Researcher: The target is a DNA-directed RNA polymerase sigma-70 factor from Bacteroidota: MFTTFYSPLFLFAKSMIKSKESAEEIVSDVFIRIWERRRQLEKIENLKVYLYVSVRNAALNHLSQQKRTGTNPLEEFHAEFTSIYFDPEQLLITADMLAFIKKAIDQLPPKCKIIFKLVKEDGLKYREVAEILNLSVKTVENQVAIALQKIGNTVSFDVDKTIPFSVKNHS

The starting minibinder is: SIEARVEFLRFKLSRREALHDFLQDLLRVDYGKFSPNVKRRLERIIDQVGIKVRQIARELREAERELAAMQ

In silico complex, binder last:
Amino acid sequence: MFTTFYSPLFLFAKSMIKSKESAEEIVSDVFIRIWERRRQLEKIENLKVYLYVSVRNAALNHLSQQKRTGTNPLEEFHAEFTSIYFDPEQLLITADMLAFIKKAIDQLPPKCKIIFKLVKEDGLKYREVAEILNLSVKTVENQVAIALQKIGNTVSFDVDKTIPFSVKNHS
Amino acid sequence: SIEARVEFLRFKLSRREALHDFLQDLLRVDYGKFSPNVKRRLERIIDQVGIKVRQIARELREAERELAAMQ
């Protein structure tokens, strides 16, 4: 259980908190609380969502305390964490395409990027992401659609930008 | 334990399926925006990720059979 969820939860915490050390502490504290409350967790039908909500709440509390002692902006997600797992041995001919895709993901607006990551990297359902982020399912759907359109435009432009007199996507 | 391995494989499969779905969706939103070269390269990536999805799915089915045999 712990090792299965650690990496995705850490990356989610890090999307809200710049400090790697603080994000690690938040995830560790969540797991400690779950261990202490394990009997109550037998009644939870979606432990995955519970873990993400717990990490979100702990991260928001951490950011709130930093506001009282510093000038850290809380309203921006810091989405420097996006990764797409590819087997390097299989993908030699696709390495430049993966770089374009990663670049396009990195350019997404912060809210759009975190929603996209949770759905397409973490494998969460739209309803689950809506619950974790306190959004409507329709909002999650719309943001994923926007993300796909932006990524598609960026990838198409970056790969074919050497054609001077025609639409860049013509061959 | 076999139970832990089953849970690990289910999560690994879910994440790899999500990647596969993303790439297919990216190709699907191409209303003429992608050149044939970009489409071919995306299709090759999609195929390679699909192979991995099927490999993980086979490993999961094996682990699930082992778990069932212990019960």
């Amino acid at each position: 259980m712990f090792t299965t969820f650690y990496s995705p939860l850490f990356l989610f915490a890090k999307s809200m908190i710049k400090s790697k050390e603080s994000a690690e502490e938040i995830v560790s504290d969540v797991f400690i609380r779950i261990w202490e409350r394990r009997r109550q967790l037998e009644k939870i039908e979606n432990l995955k969502v519970y873990l993400y909500v717990s990490v979100r709440n702990a991260a928001l509390n951490h950011l709130s305390q930093q506001k009282r002692t510093g000038t850290n902006p809380l309203e921006e997600f810091h989405a420097e964490f996006t990764s797409i797992y590819f087997d390097p041995e299989q993908l030699l001919i696709t390495a430049d395409m993966l770089a374009f895709i990663k670049k396009a993901i990195d350019q997404l607006p912060p809210k759009c990027k975190i929603i996209f990551k949770l759905v397409k990297e973490d494998g969460l359902k739209y309803r689950e992401v809506a619950e974790i982020l306190n959004l409507s399912v329709k909002t999650v759907e719309n943001q994923v659609a926007i993300a796909l359109q932006k990524i598609g435009n960026t990838v198409s432009f970056d790969v074919d930008k050497t054609i001077p007199f025609s639409v860049k996507n013509h061959s | 334990s076999i139970e832990a391995r089953v849970e690990f494989l289910r999560f690994k499969l879910s994440r790899r399926e999500a990647l596969h779905d993303f790439l297919q969706d990216l190709l699907r939103v191409d209303y003429g925006k992608f050149s044939p070269n970009v489409k071919r390269r995306l299709e090759r990536i999609i195929d390679q990720v699909g192979i991995k999805v099927r490999q993980i799915a086979r490993e999961l089915r094996e682990a699930e059979r082992e778990l069932a045999a212990m019960q």

All structures and effects on binding here are computed, not measured.

What does threonine in place of the binder's Ser35 do?

Modeller: Predicted binding is about the same. Either hydroxyl side chain can hydrogen bond from this loop to the target's Asp160. Ser35 stays.

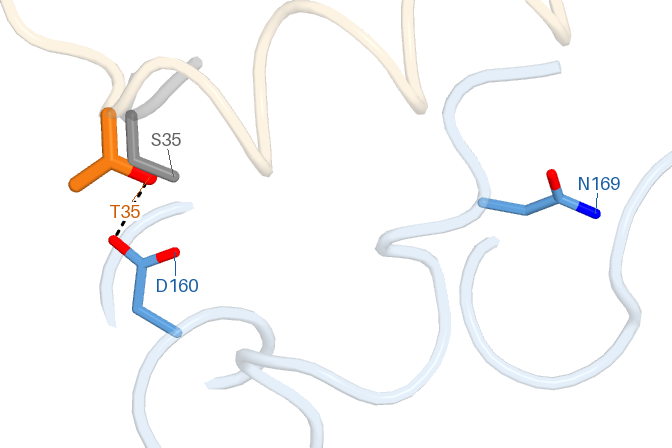
Threonine (orange) in place of Ser35 (gray), with target residues Asp160 and Asn169 in blue. Only one of the repeated predictions is pictured each time, with dashes for its possible hydrogen bonds; the description keeps to bonds found in a majority of the models.

Researcher: What about glutamate in place of Ala18, with tryptophan in place of Val29?

Modeller: That mutant is a poorer predicted binder, so neither mutation is kept. In the binder's first helix, Ala18 grazes the target's Lys120 and Val29 rests against its Leu148. The mutant cannot be placed reliably on the target. The larger side chains may not fit, but their effects cannot be separated.

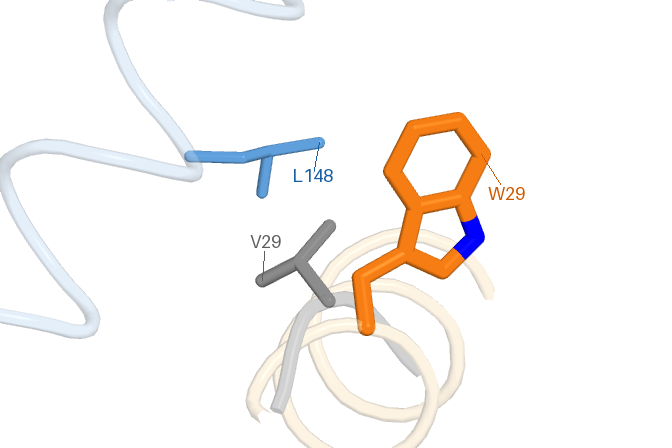
Tryptophan in place of Val29, overlaid on the earlier pose beside target Leu148.

Researcher: And lysine in place of Phe22?

Modeller: It makes a far poorer predicted binder. Phe22, in the first helix, nestles among the target's Ile101, Phe116, Lys120, Leu148 and Ile151. With lysine, no dependable bound arrangement emerges. A positive charge probably suits neither this largely hydrophobic pocket nor the lysine already there. Phe22 remains.

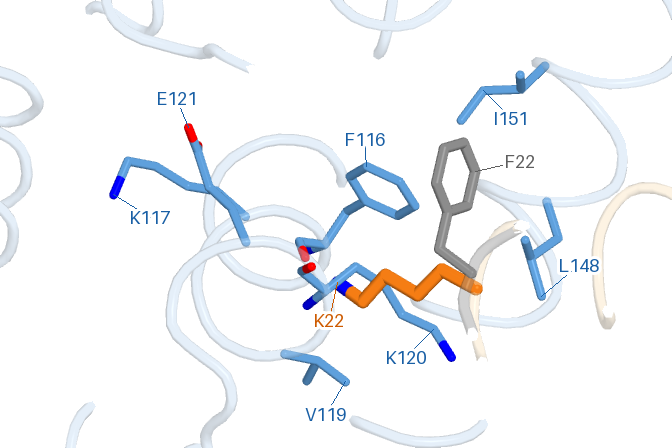
Lysine in place of Phe22, overlaid on the earlier pose with target Phe116, Lys120, Leu148 and Ile151.

Researcher: How does leucine in place of Ile45 fare, together with arginine in place of Lys52?

Modeller: This is a far better predicted binder and becomes the parent sequence. Both second-helix positions keep their target partners: Thr94, Met97 and Leu98 for residue 45, and Gln90 for residue 52. Elsewhere, binder Ala18 meets target Glu121, and binder Phe11 leaves target Thr4. Leucine's shape may fit better, but the contacts neither explain so large a gain nor single out one mutation.

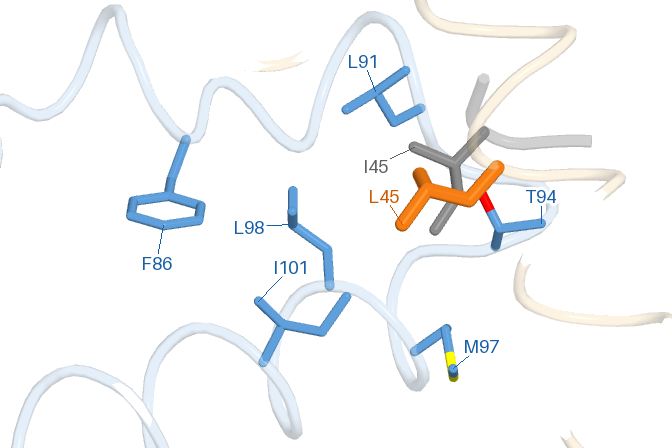
Leucine in place of Ile45, with target Thr94, Met97 and Leu98.

Researcher: What happens with valine in place of Arg15?

Modeller: The result is a better predicted binder, and valine joins the parent sequence. Arginine lies against the target's Glu121, whereas valine touches its Ile84 and Tyr85. The binder's Arg16 also gains a hydrogen bond to that tyrosine's backbone. A compact nonpolar residue may help the first helix settle on this hydrophobic patch.

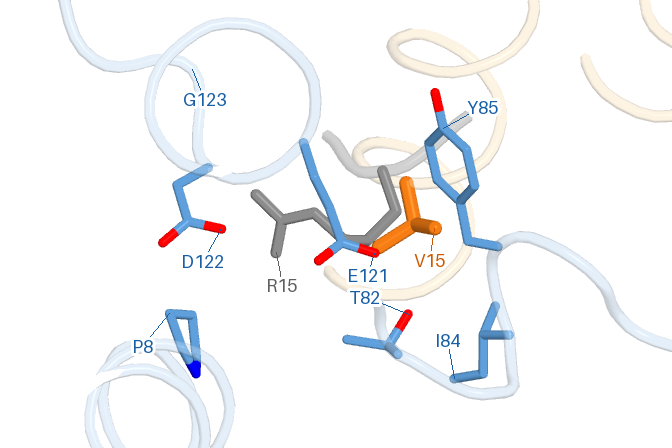
Valine in place of Arg15, with target Ile84, Tyr85 and Glu121.

Researcher: And valine in place of Leu26, plus leucine in place of Gln48?

Modeller: Together they give a far poorer predicted binder and are dropped. Leu26, in the first helix, presses on the target's Ile151, which the shorter valine scarcely reaches. Residue 48, in the second helix, touches target Ile93 either way. Looser packing at 26 or the loss of a polar group at 48 could be responsible, despite a new contact between binder Leu23 and target Ile101.

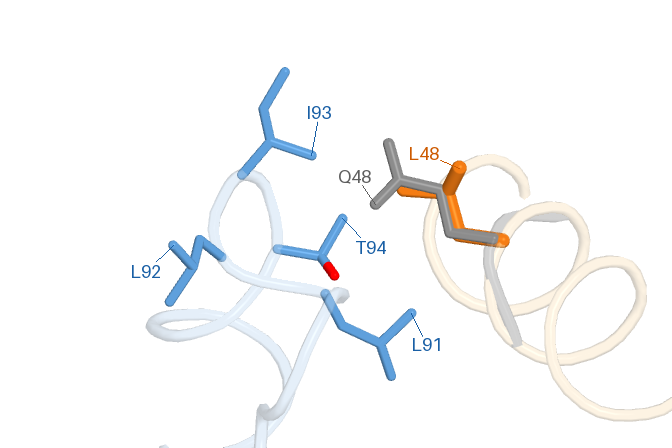
Leucine in place of Gln48, with target Ile93 and Thr94.

Researcher: What does tryptophan in place of Arg41 do?

Modeller: The mutant is a comparable predicted binder. From the second helix, arginine forms a salt bridge with the target's Asp96 and touches its Met97 and Val159. Tryptophan gives up the bridge but adds target Phe100, Ile101 and Val155. Amid several shifts elsewhere, the extra hydrophobic contact may simply offset the lost charge pair. Arg41 stays.

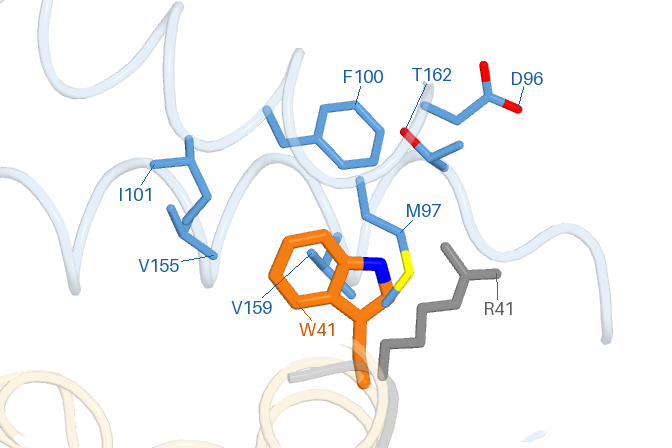
Tryptophan in place of Arg41, with target Asp96, Met97, Phe100 and Val159.

Researcher: How about phenylalanine in place of Val15?

Modeller: That is a poorer predicted binder than the parent sequence, which keeps valine. The ring retains the target's Ile84 and Tyr85 and also reaches its Thr82 and Glu121, while binder Val38 loses target Ser156. Touching more residues need not mean fitting better, and this site seems to prefer a small side chain.

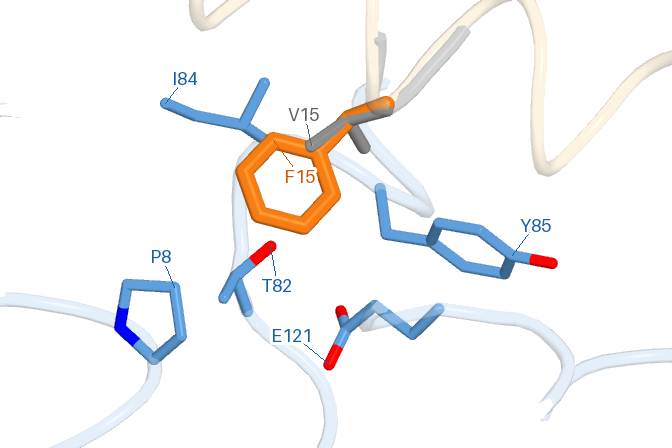
Phenylalanine in place of Val15, with target Thr82, Ile84, Tyr85 and Glu121.

Researcher: And asparagine in place of Asp30?

Modeller: A better predicted binder results, and the mutation is carried forward. Asp30, in the first helix, has no consistent partner, but asparagine hydrogen bonds to the backbone of the target's Leu148. Its amide can donate a hydrogen to a carbonyl, which a carboxylate cannot, and that plausibly explains the gain. Among other shifts, binder Leu26 reaches target Ile101 and binder Arg52 hydrogen bonds to target Gln90.

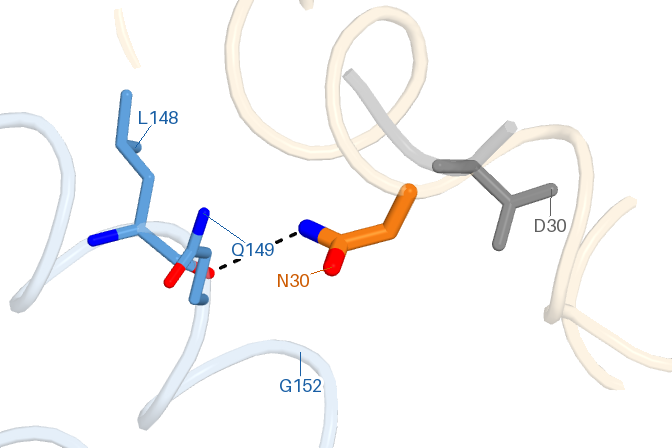
Asparagine in place of Asp30, with target Leu148, Gln149 and Gly152.

Researcher: What comes of leucine in place of Val38, with valine in place of Arg52?

Modeller: Predicted binding hardly moves, so the parent sequence stands. In the second helix, Val38 touches the target's Val159, and leucine adds its Met97, Val155 and Ser156. Valine at 52 loses the hydrogen bond to target Gln90 but lies against it and neighboring Leu91. The binder's Arg41 and Leu42 also lose target Met97, so gains and losses may cancel.

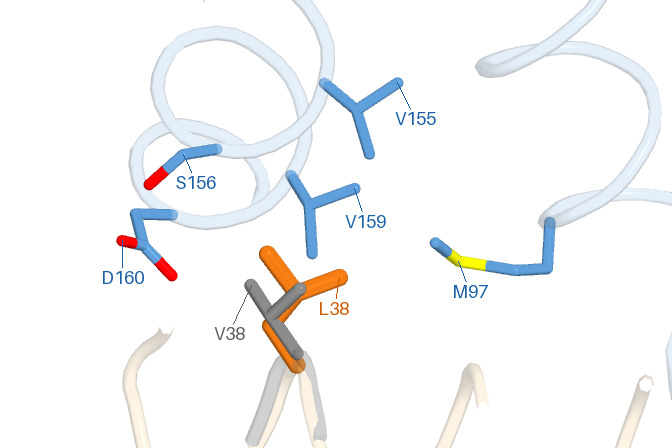
Leucine in place of Val38, with target Met97, Val155, Ser156 and Val159.

Researcher: And glutamine in place of Phe11, with asparagine in place of Arg52?

Modeller: This mutant is a similar predicted binder and is not kept. Phe11, in the first helix, covers the target's Thr4, Ser7, Pro8 and Ile84, whereas glutamine hydrogen bonds to that serine. Asparagine preserves the hydrogen bond to target Gln90. In this pairing at least, neither the ring nor the positive charge appears essential.

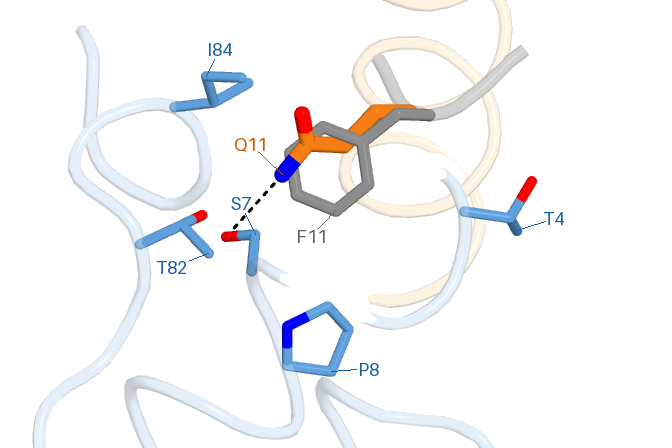
Glutamine in place of Phe11, with target Thr4, Ser7, Pro8 and Ile84.

Researcher: What about arginine in place of Asn37?

Modeller: It is neither a better nor a poorer predicted binder. Asn37, early in the second helix, only brushes the target's Val159, Asp160 and Ile163. Arginine reaches target Pro164, perhaps too peripheral a contact to matter. Asparagine stays.

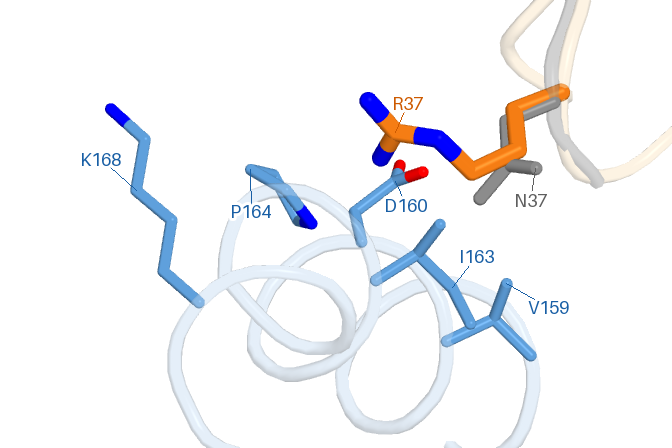
Arginine in place of Asn37, with target Val159, Asp160, Ile163 and Pro164.

Researcher: How does asparagine in place of Lys33 compare?

Modeller: The two are about level as predicted binders, and lysine is retained. From the end of the first helix, Lys33 hydrogen bonds to the target's Asn153, while asparagine just skims its Ser156. That bond may contribute little, or new packing elsewhere, such as binder Leu26 against target Leu148, may compensate.

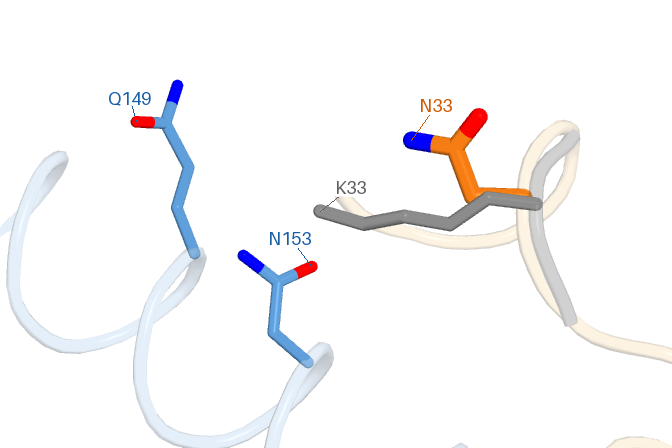
Asparagine in place of Lys33, with target Gln149 and Asn153.

Researcher: And isoleucine in place of Glu7?

Modeller: Predicted binding is essentially unchanged. Both side chains, early in the first helix, make only glancing contact around the target's Thr3 and Thr4, so isoleucine presumably finds little surface to bury. Glu7 remains.

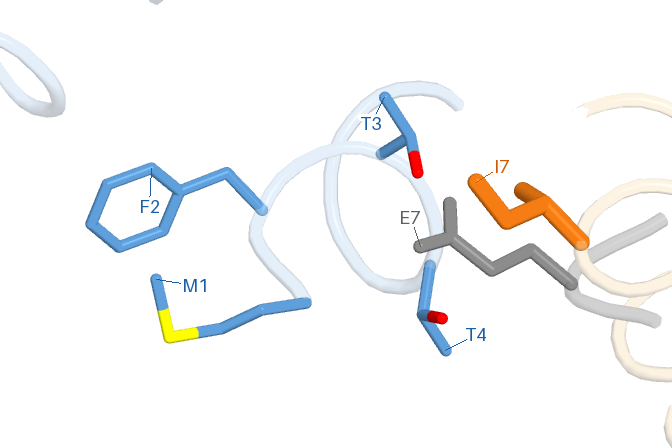
Isoleucine in place of Glu7, with target Met1, Phe2, Thr3 and Thr4.

Researcher: What does isoleucine in place of Gln48 do?

Modeller: It gives a poorer predicted binder and is set aside. In the current parent sequence, Gln48 both touches and hydrogen bonds to the target's Thr94. Isoleucine keeps the contact but cannot form the bond, and some first-helix contacts shift too. A preference for a polar residue here would also fit the earlier mutant carrying leucine at 48.

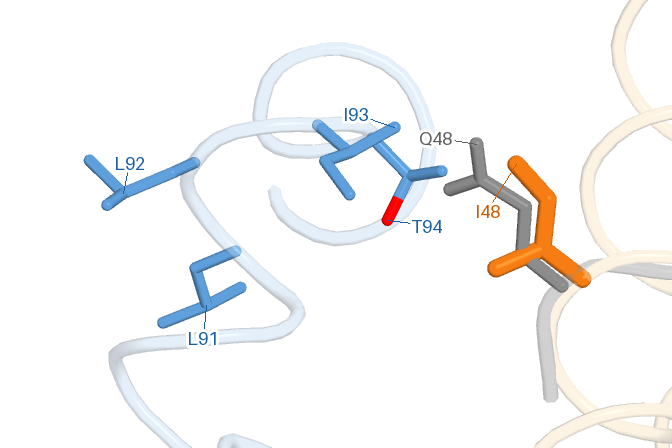
Isoleucine in place of Gln48, with target Ile93 and Thr94.

Researcher: Which design ranks highest overall?

Modeller: The one combining Val15, Asn30, Leu45 and Arg52. It is a far better predicted binder than the start, with a confidently modelled interface: SIEARVEFLRFKLSVREALHDFLQDLLRVNYGKFSPNVKRRLERLIDQVGIRVRQIARELREAERELAAMQ

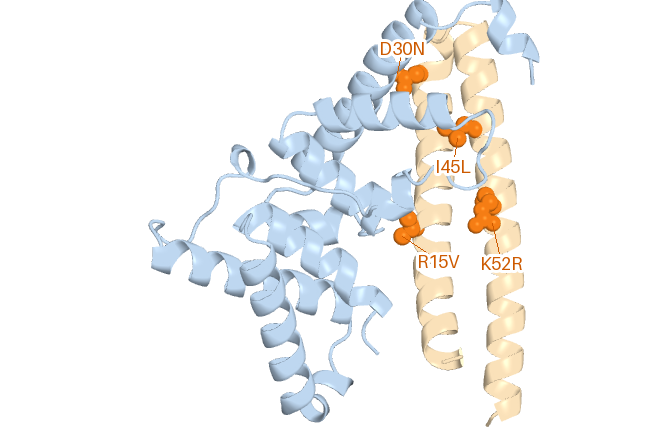
The whole final complex, with the target pale blue, the binder pale orange and side chains that differ from the start as orange spheres.

Researcher: So what does this target want from a binder?

Modeller: The predictions favor hydrophobic packing from both helices, supported by well-placed hydrogen bonds. On the binder's first helix, that means aromatic Phe22 and aliphatic Leu26 against the target's Ile101 and Ile151, and a small nonpolar residue at 15 against its Ile84 and Tyr85. A neutral donor at 30 suits the backbone of target Leu148. Binder Asp25 pairs with target Lys120, though no mutant tests it.

On the second helix, they favor leucine at 45 against the target's Thr94, Met97 and Leu98, and glutamine at 48 bonding to that threonine. Leucine's benefit is seen only alongside Arg52, although position 52 tolerates other residues in double mutants. Binder positions 7, 33, 35, 37 and 41 also accept the substitutions tried.

The predictions argue against lysine at 22, a bulky ring at 15 and a branched hydrophobic residue at 48. Shortening residue 26 or enlarging 18 and 29 also looks risky, but that evidence comes only from paired mutations.